Client: The target is a cytidine deaminase family protein from Actinomycetes, possibly just one domain of it.

Target sequence: MEDFEAHQLLKRAWAVRANAAVRGNRRVGASVLASNGQIYVGCNIQQKYHIGDVHAEVAAITAMVSMGGSKFSAIVVVSDGDGVPPCGACRDWILQFGAPDCIVLWCGENDGSSNQLPARDLMPYPPSFMPFP

Starting minibinder: KFKSKEEKYEKAKELAIEMLEEYIKKHGRPPNRIDKAFIAHAVAHQVAKDDDDDDDDDDELFFYAKEVLKEILR

In silico complex, binder last:
């Protein structure tokens, strides 16, 4: 991931966070850099009874796929307050739809530094590595 | 709000130094390439936010902050 691409992903993730539909005070924004060079974004969307809440990561990935993008090389997740790494379900989505060397970056409004890992380090022996029928 | 472009860039330099010092204190080492980009982005974002200017120059501030960090670190 190039330095300017990281800057653009952060800028886009923070911007989309403002659209989050949440009941509480934790807005989350996400951005993915697809193999076609396009950036796709999503924010978290909480439902009244929380059944079917959509995480920002999933929203960004679904936007990418829906618009014809495939395999992202980087995902950035930003949030109100302290940075929060992707949840277990989002890690599985990231491992399935991320390109081989995909980089995951997350940070919070209160954090003065980035957190980053290769996507492969998010989960040992993930189900997304299993062969599909 | 800044009175001049020069004042804005002076603030960006000041903030880059402060955030670099905070990074080194927290991590016990200088930032790597990606963390320098993160710091530069955070500087550009904060300075642009304080400027309240429709003509957003975040990209210029980002590159300037990167150069400031490079000069300080060698």
């Amino acid at each position: 991931m190039e330095d300017f691409e990281a800057h653009q992903l952060l800028k886009r993730a923070w911007a989309v966070r403002a659209n989050a539909a949440v009941r509480g005070n934790r807005r989350v924004g996400a951005s993915v850099l697809a193999s076609n060079g396009q950036i796709y974004v999503g924010c978290n969307i909480q439902q009244k009874y929380h059944i079917g809440d959509v995480h920002a990561e999933v929203a960004a990935i679904t936007a990418m796929v829906s618009m014809g993008g495939s395999k992202f090389s980087a995902i950035v997740v930003v949030s109100d307050g302290d940075g929060v790494p992707p949840c277990g379900a989002c890690r599985d989505w990231i491992l399935q739809f991320g390109a081989p060397d995909c980089i995951v970056l997350w940070c919070g409004e209160n954090d003065g530094s980035s957190n980053q890992l290769p996507a492969r380090d998010l989960m040992p022996y993930p189900p997304s590595f299993m062969p599909f029928p | 709000k800044f009175k001049s472009k020069e004042e804005k860039y002076e603030k960006a330099k000041e903030l880059a130094i402060e955030m670099l010092e905070e990074y080194i204190k927290k991590h016990g080492r200088p930032p790597n390439r990606i963390d320098k980009a993160f710091i530069a982005h955070a500087v550009a974002h904060q300075v642009a936010k304080d400027d309240d200017d429709d003509d957003d120059d975040d990209d210029e501030l980002f590159f300037y902050a990167k150069e400031v960090l490079k000069e300080i670190l060698r």

Consultant: Every structure and binding effect we discuss is computed, not measured.

Client: Do Y to F at position 23 and H to E at position 27 disrupt the binder's association with the target?

Consultant: No, they are predicted to promote it. Both sit in the binder's first helix, by the target's loop residue S113. F23 rests against it as tyrosine did, and E27 only grazes it, like histidine. The binder's D35 loses a hydrogen bond to the target's S114, so the contacts don't explain the gain. This design becomes the parent, the best so far, on which the next step builds.

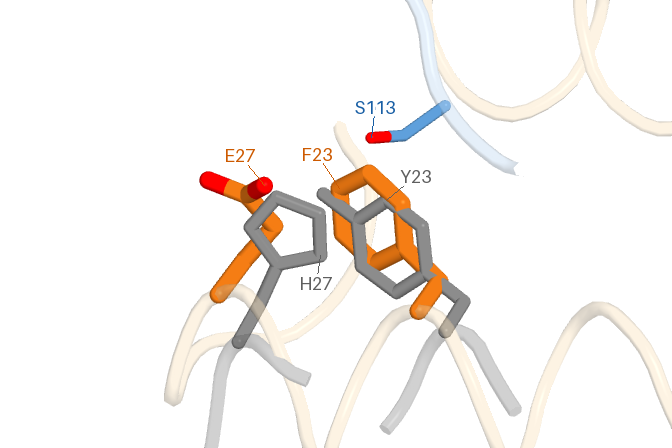
Y to F at position 23 and H to E at position 27 beside the target's S113, with old side chains gray, new ones orange and target residues blue. In every panel, a dashed line is a polar contact in that particular model; the text follows the consensus of the predictions, so the two can differ.

Client: Does F to Y at position 62 help or hurt?

Consultant: It hurts predicted binding. F62, in the binder's third helix, lies against the target's helical D3, F4 and H7. Tyrosine adds a hydrogen bond to D3's backbone, but the binder's K66 stops packing against D3 and its D58 loses a salt bridge to the target's K11. The hydroxyl may unsettle more than it adds, and F62 stays.

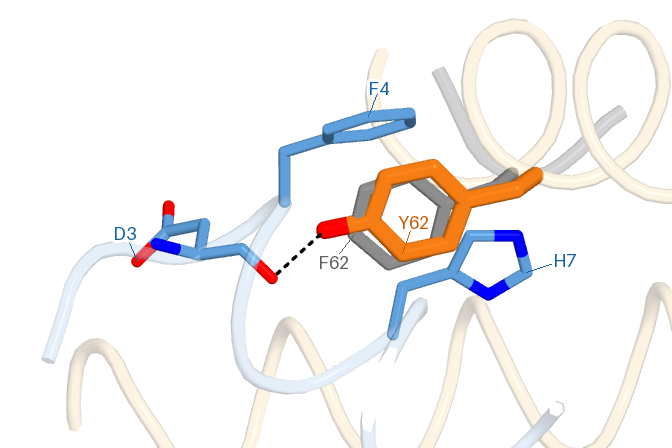
F to Y at position 62, with the target's D3, F4 and H7.

Client: If we swap in H to R at position 45, does the binder hold on any differently?

Consultant: Yes, it is predicted to hold on better. Histidine here, in the second helix, has no lasting target contact. Arginine reaches the target's W14 and forms a salt bridge with its E109, as the binder's K49 now does too. These gains apparently outweigh the positive charge of the target's nearby R17. R45 joins the parent.

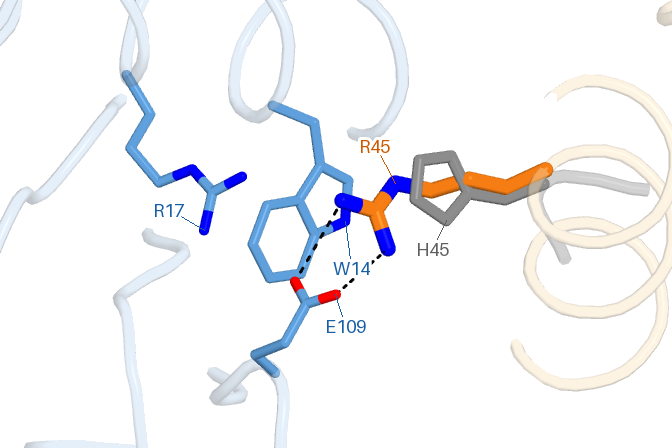
H to R at position 45, with the target's W14, R17 and E109.

Client: Does R to K at position 45 strengthen the binder's hold?

Consultant: No, predicted binding gets weaker. Lysine still lies against the target's W14, but both salt bridges to E109 disappear. Positive charge alone seems insufficient, perhaps because arginine's longer reach and broad tip let it serve both partners. The parent keeps R45.

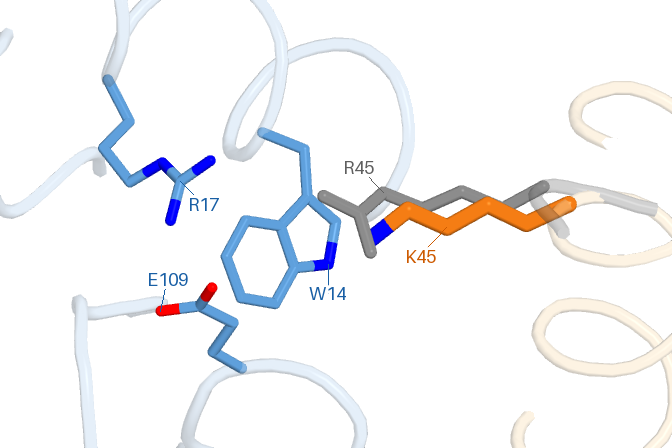
R to K at position 45, with the target's W14, R17 and E109.

Client: Do A to R at position 44 and K to S at position 66 disrupt association?

Consultant: Yes, severely, in the prediction. Position 44 only brushes the target's H7 either way. Serine in the third helix gives up K66's packing and salt bridge with the target's D3, and the binder's F62 loses contact with F4. The missing charge pair is a plausible cause, but the mutations aren't separated. Neither is kept.

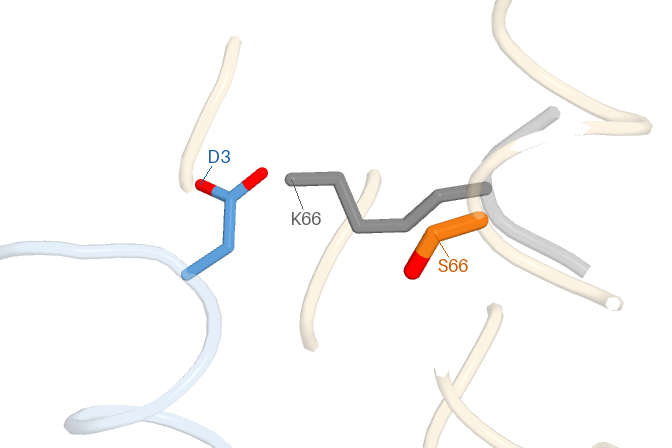
K to S at position 66, with the target's D3.

Client: Do A to T at position 37 and F to N at position 63 help or hurt?

Consultant: Together they hurt modelled binding. T37, in the second helix, keeps alanine's contact with the target's D3 and adds a hydrogen bond to it. But N63, in the third, hardly reaches the target's F4, where phenylalanine packed, and the binder's D35 loses a hydrogen bond it makes to the target's Q116 in the parent. Either mutation could be responsible, and both are dropped.

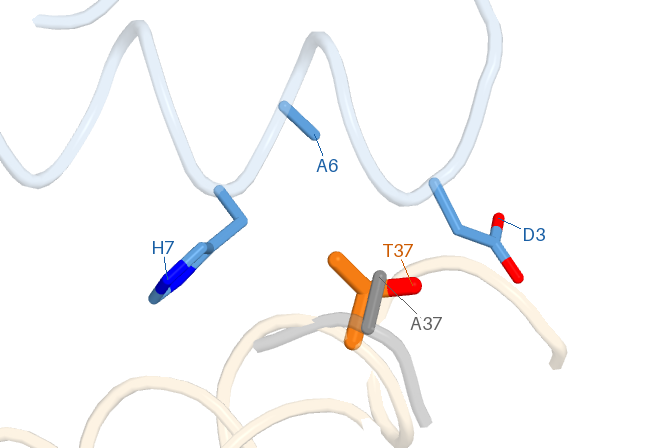
A to T at position 37, with the target's D3, A6 and H7.

Client: With H to V at position 41, does the binder hold on any differently?

Consultant: Yes, it is predicted to lose much of its hold. H41, in the second helix, hydrogen-bonds to the target's H7 and nestles against H7, L10 and K11. Valine can't make that bond and no longer reaches K11. Contacts from the binder's A37, R45 and D59 also go, suggesting that histidine helps seat the wider interface. H41 stays.

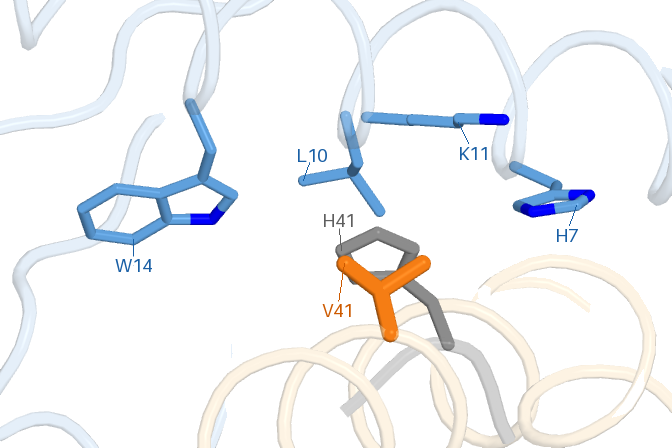
H to V at position 41, with the target's H7, L10, K11 and W14.

Client: Do K to N at position 26 and F to E at position 63 strengthen binding?

Consultant: No, predicted binding stays roughly where it was. The binder's position 26 loses only a glancing contact with the target's S113, and E63 gives up most of phenylalanine's contact with F4. That hints that the ring at 63 is dispensable, though the mutations could offset each other. The parent is unchanged.

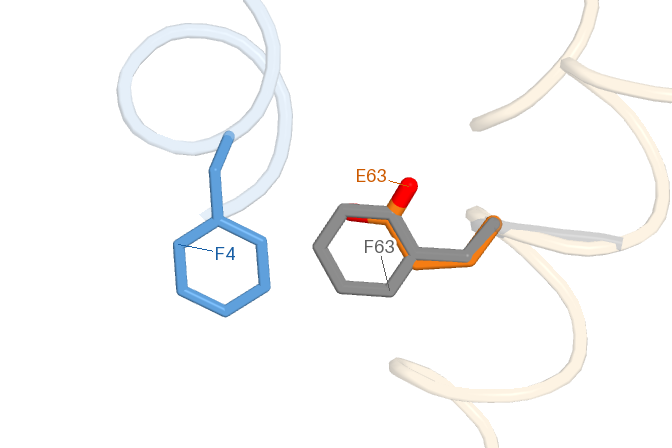
F to E at position 63, with the target's F4.

Client: Do D to E at position 35 and R to Q at position 45 disrupt association?

Consultant: Yes, the computed disruption is large. E35, in the second helix, loses aspartate's hydrogen bond to the target's Q116 and just skims S114. Neutral Q45 leaves the target's W14 and E109, and the binder's K49 loses its bridge too. This fits the lysine result, although position 35 may share the blame. Neither carries forward.

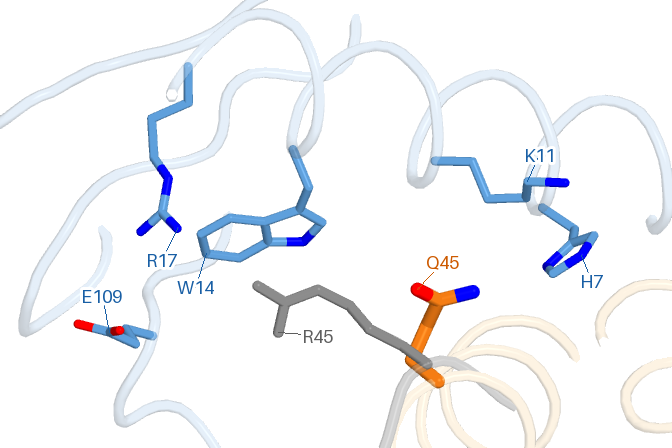
R to Q at position 45, with the target's H7, K11, W14, R17 and E109.

Client: Do A to R at position 37 and D to F at position 59 help or hurt?

Consultant: They hurt predicted binding badly. R37 bonds to the target's D3 and the backbone of M1, but the binder's R33 loses those same contacts, so one arginine largely replaces another. In the third helix, D59 hydrogen-bonds to the target's H7 and Q8 and forms a salt bridge with K11, while phenylalanine merely leans on F4 and H7. That loss probably matters, though it isn't isolated here. Both are discarded.

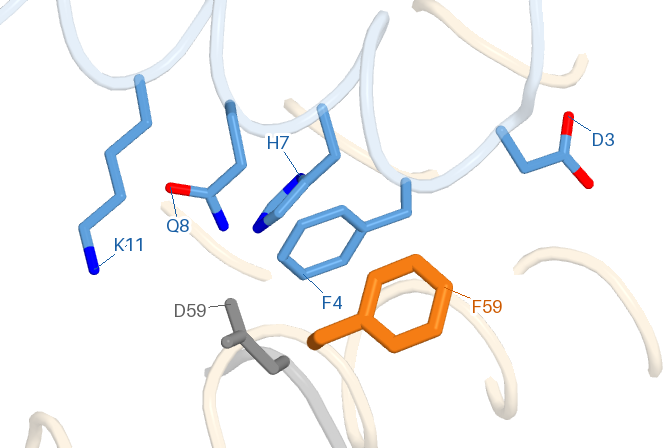
D to F at position 59, with the target's D3, F4, H7, Q8 and K11.

Client: If we swap in I to M at position 34 and D to E at position 58, does the hold change?

Consultant: Yes, the binder is expected to hold on better. M34, in the second helix, keeps isoleucine's contact with the target's strand residue Q116 and also reaches A6. E58, in the third, settles against the target's K11, whereas aspartate just grazed H7. The added reach may outweigh contacts lost by the binder's R33, D35 and H41. Neither mutation can take sole credit, and both enter the parent.

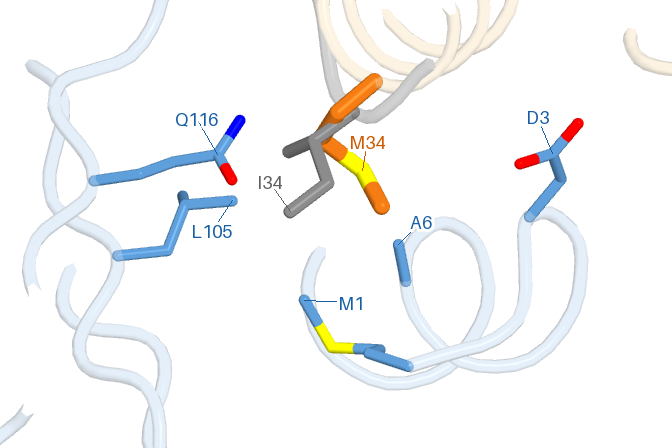
I to M at position 34, with the target's M1, D3, A6, L105 and Q116.

Client: Does Y to N at position 64 strengthen the hold?

Consultant: No, computed binding is about the same. Neither side chain at this third-helix position makes steady contact with the target, which probably explains the indifference. The parent keeps Y64.

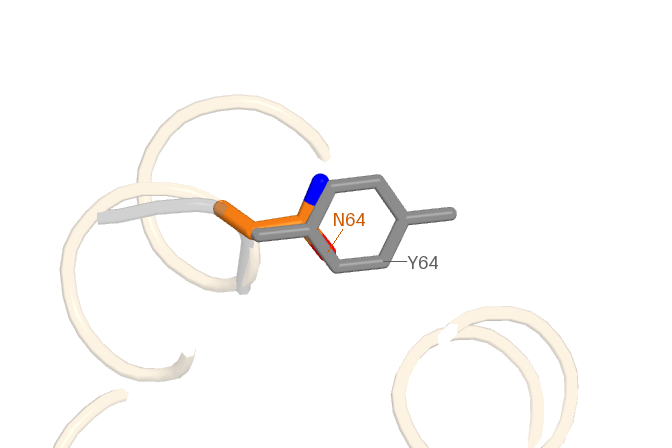
Y to N at position 64, with no target residue close enough to draw.

Client: Do F to M at position 38 and F to Y at position 62 disrupt association?

Consultant: Yes, they are predicted to. F38, in the second helix, spans the target's L10, C107 and loop residues G112, S113 and S114. Methionine keeps C107 and S114 and finds L105, but loses the rest. Y62 again bonds to D3's backbone while the binder's K66 loses its packing there. Since that tyrosine is unfavorable alone, methionine's own effect is uncertain. Both phenylalanines stay.

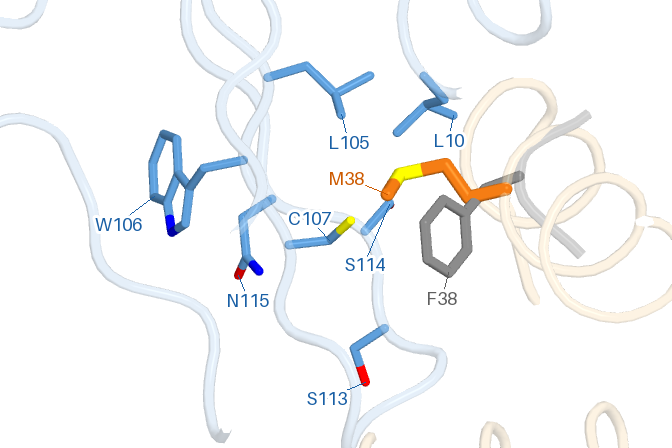
F to M at position 38, with the target's L10, L105, W106, C107, S113, S114 and N115.

Client: Does D to T at position 59 help or hurt?

Consultant: It hurts a great deal in the prediction. Threonine keeps the contact with the target's F4 and the hydrogen bond to H7, but loses the Q8 bond and the K11 salt bridge. A small polar group is apparently no substitute for a carboxylate that engages these residues together. D59 remains.

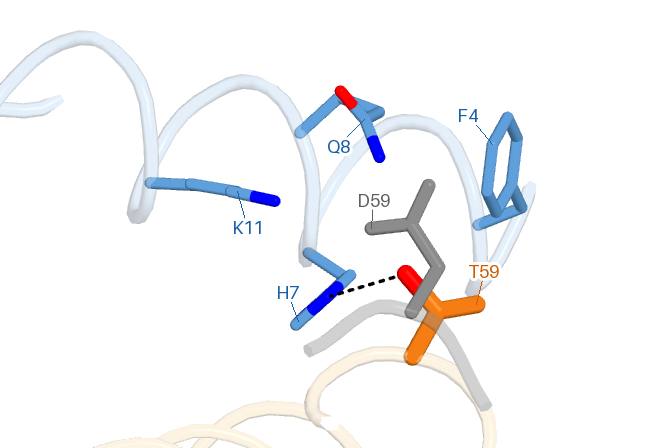
D to T at position 59, with the target's F4, H7, Q8 and K11.

Client: With M to D at position 34 and F to L at position 38, does the binder hold on differently?

Consultant: Yes, its modelled hold weakens. D34 abandons the target's A6 and Q116 and puts a negative charge near the target's acidic D3. L38 keeps only L10 and S113 of the ring's partners. Repulsion and thinner packing could both contribute, and neither mutation is kept.

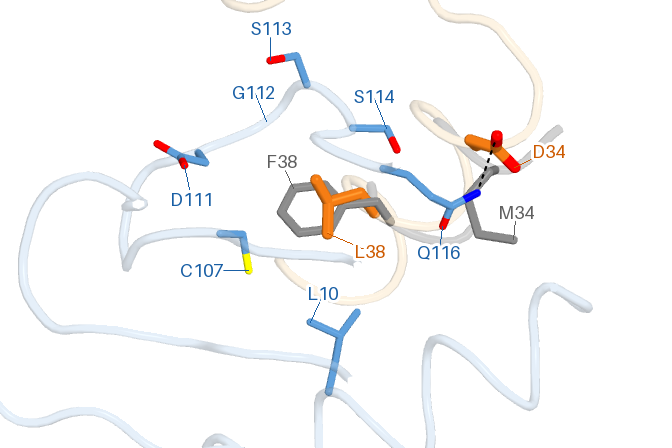
M to D at position 34 and F to L at position 38, with the target's L10, C107, D111, G112, S113, S114 and Q116.

Client: Does D to G at position 59 strengthen the hold?

Consultant: No, predicted binding gets far weaker. Glycine loses all of aspartate's polar bonds, scarcely meets the target's F4 and may loosen the binder's helix. The binder's E58 picks up a salt bridge to K11 without rescuing binding, so the carboxylate's placement seems to matter as well as its charge. D59 stays.

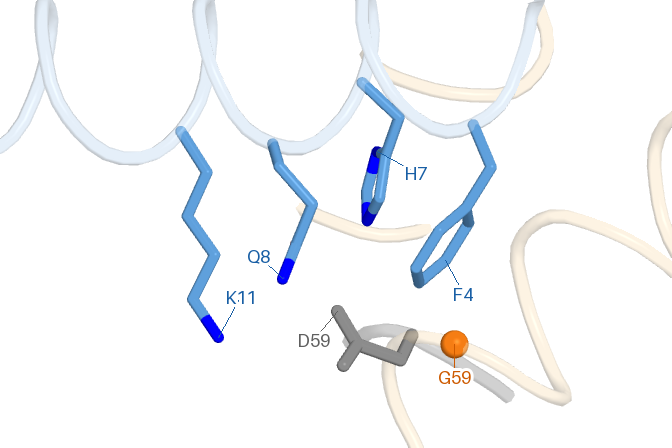
D to G at position 59, with the target's F4, H7, Q8 and K11.

Client: Does A to V at position 37 disrupt association?

Consultant: No, predicted association is essentially unaffected. Valine sits against the target's D3 just as alanine does, and the binder's H41 regains packing against H7. There seems to be room for a little more bulk but no reward for it, so the parent keeps A37.

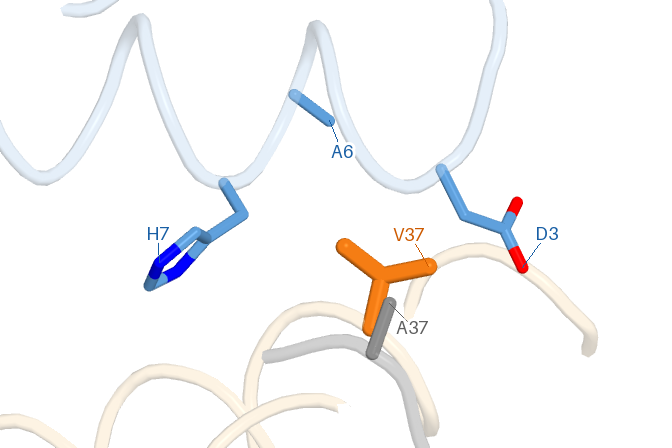
A to V at position 37, with the target's D3, A6 and H7.

Client: Which design is best overall?

Consultant: The parent carrying F23, E27, M34, R45 and E58. It is predicted to bind far better than the starting design, with a confidently modelled interface in which E27 hydrogen-bonds to the target's S113.

Final sequence: KFKSKEEKYEKAKELAIEMLEEFIKKEGRPPNRMDKAFIAHAVARQVAKDDDDDDDDEDELFFYAKEVLKEILR

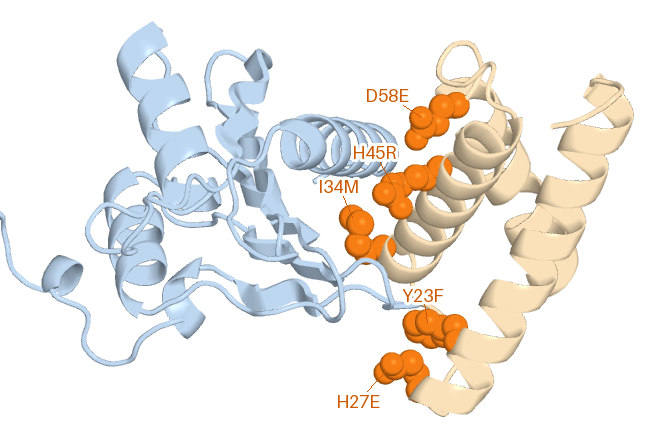
The whole final complex, with the target pale blue, the binder pale orange and side chains that differ from the start as orange spheres.

Client: What does this target want from a binder?

Consultant: The predictions favor polar anchors on the target's first helix: aspartate at binder position 59 for H7, Q8 and K11, and histidine at 41 for H7. They also favor arginine at 45, lying against the target's W14 and joining the binder's K49 at E109, and phenylalanine at 62 over the target's D3, F4 and H7.

With less certainty, because the evidence comes from paired mutations, they favor phenylalanine at 38 between the target's L10 and its loop, methionine at 34 reaching A6 and Q116, and lysine at 66 for D3, which the binder's R33 also engages. F23, E27 and E58 likewise belong to favorable pairs. Position 37 accepts alanine or valine, and 64, and perhaps 63, look tolerant.

The predictions argue against removing the carboxylate at 59, valine at 41, lysine at 45, tyrosine at 62 and, more tentatively, an acid at 34 beside the target's D3.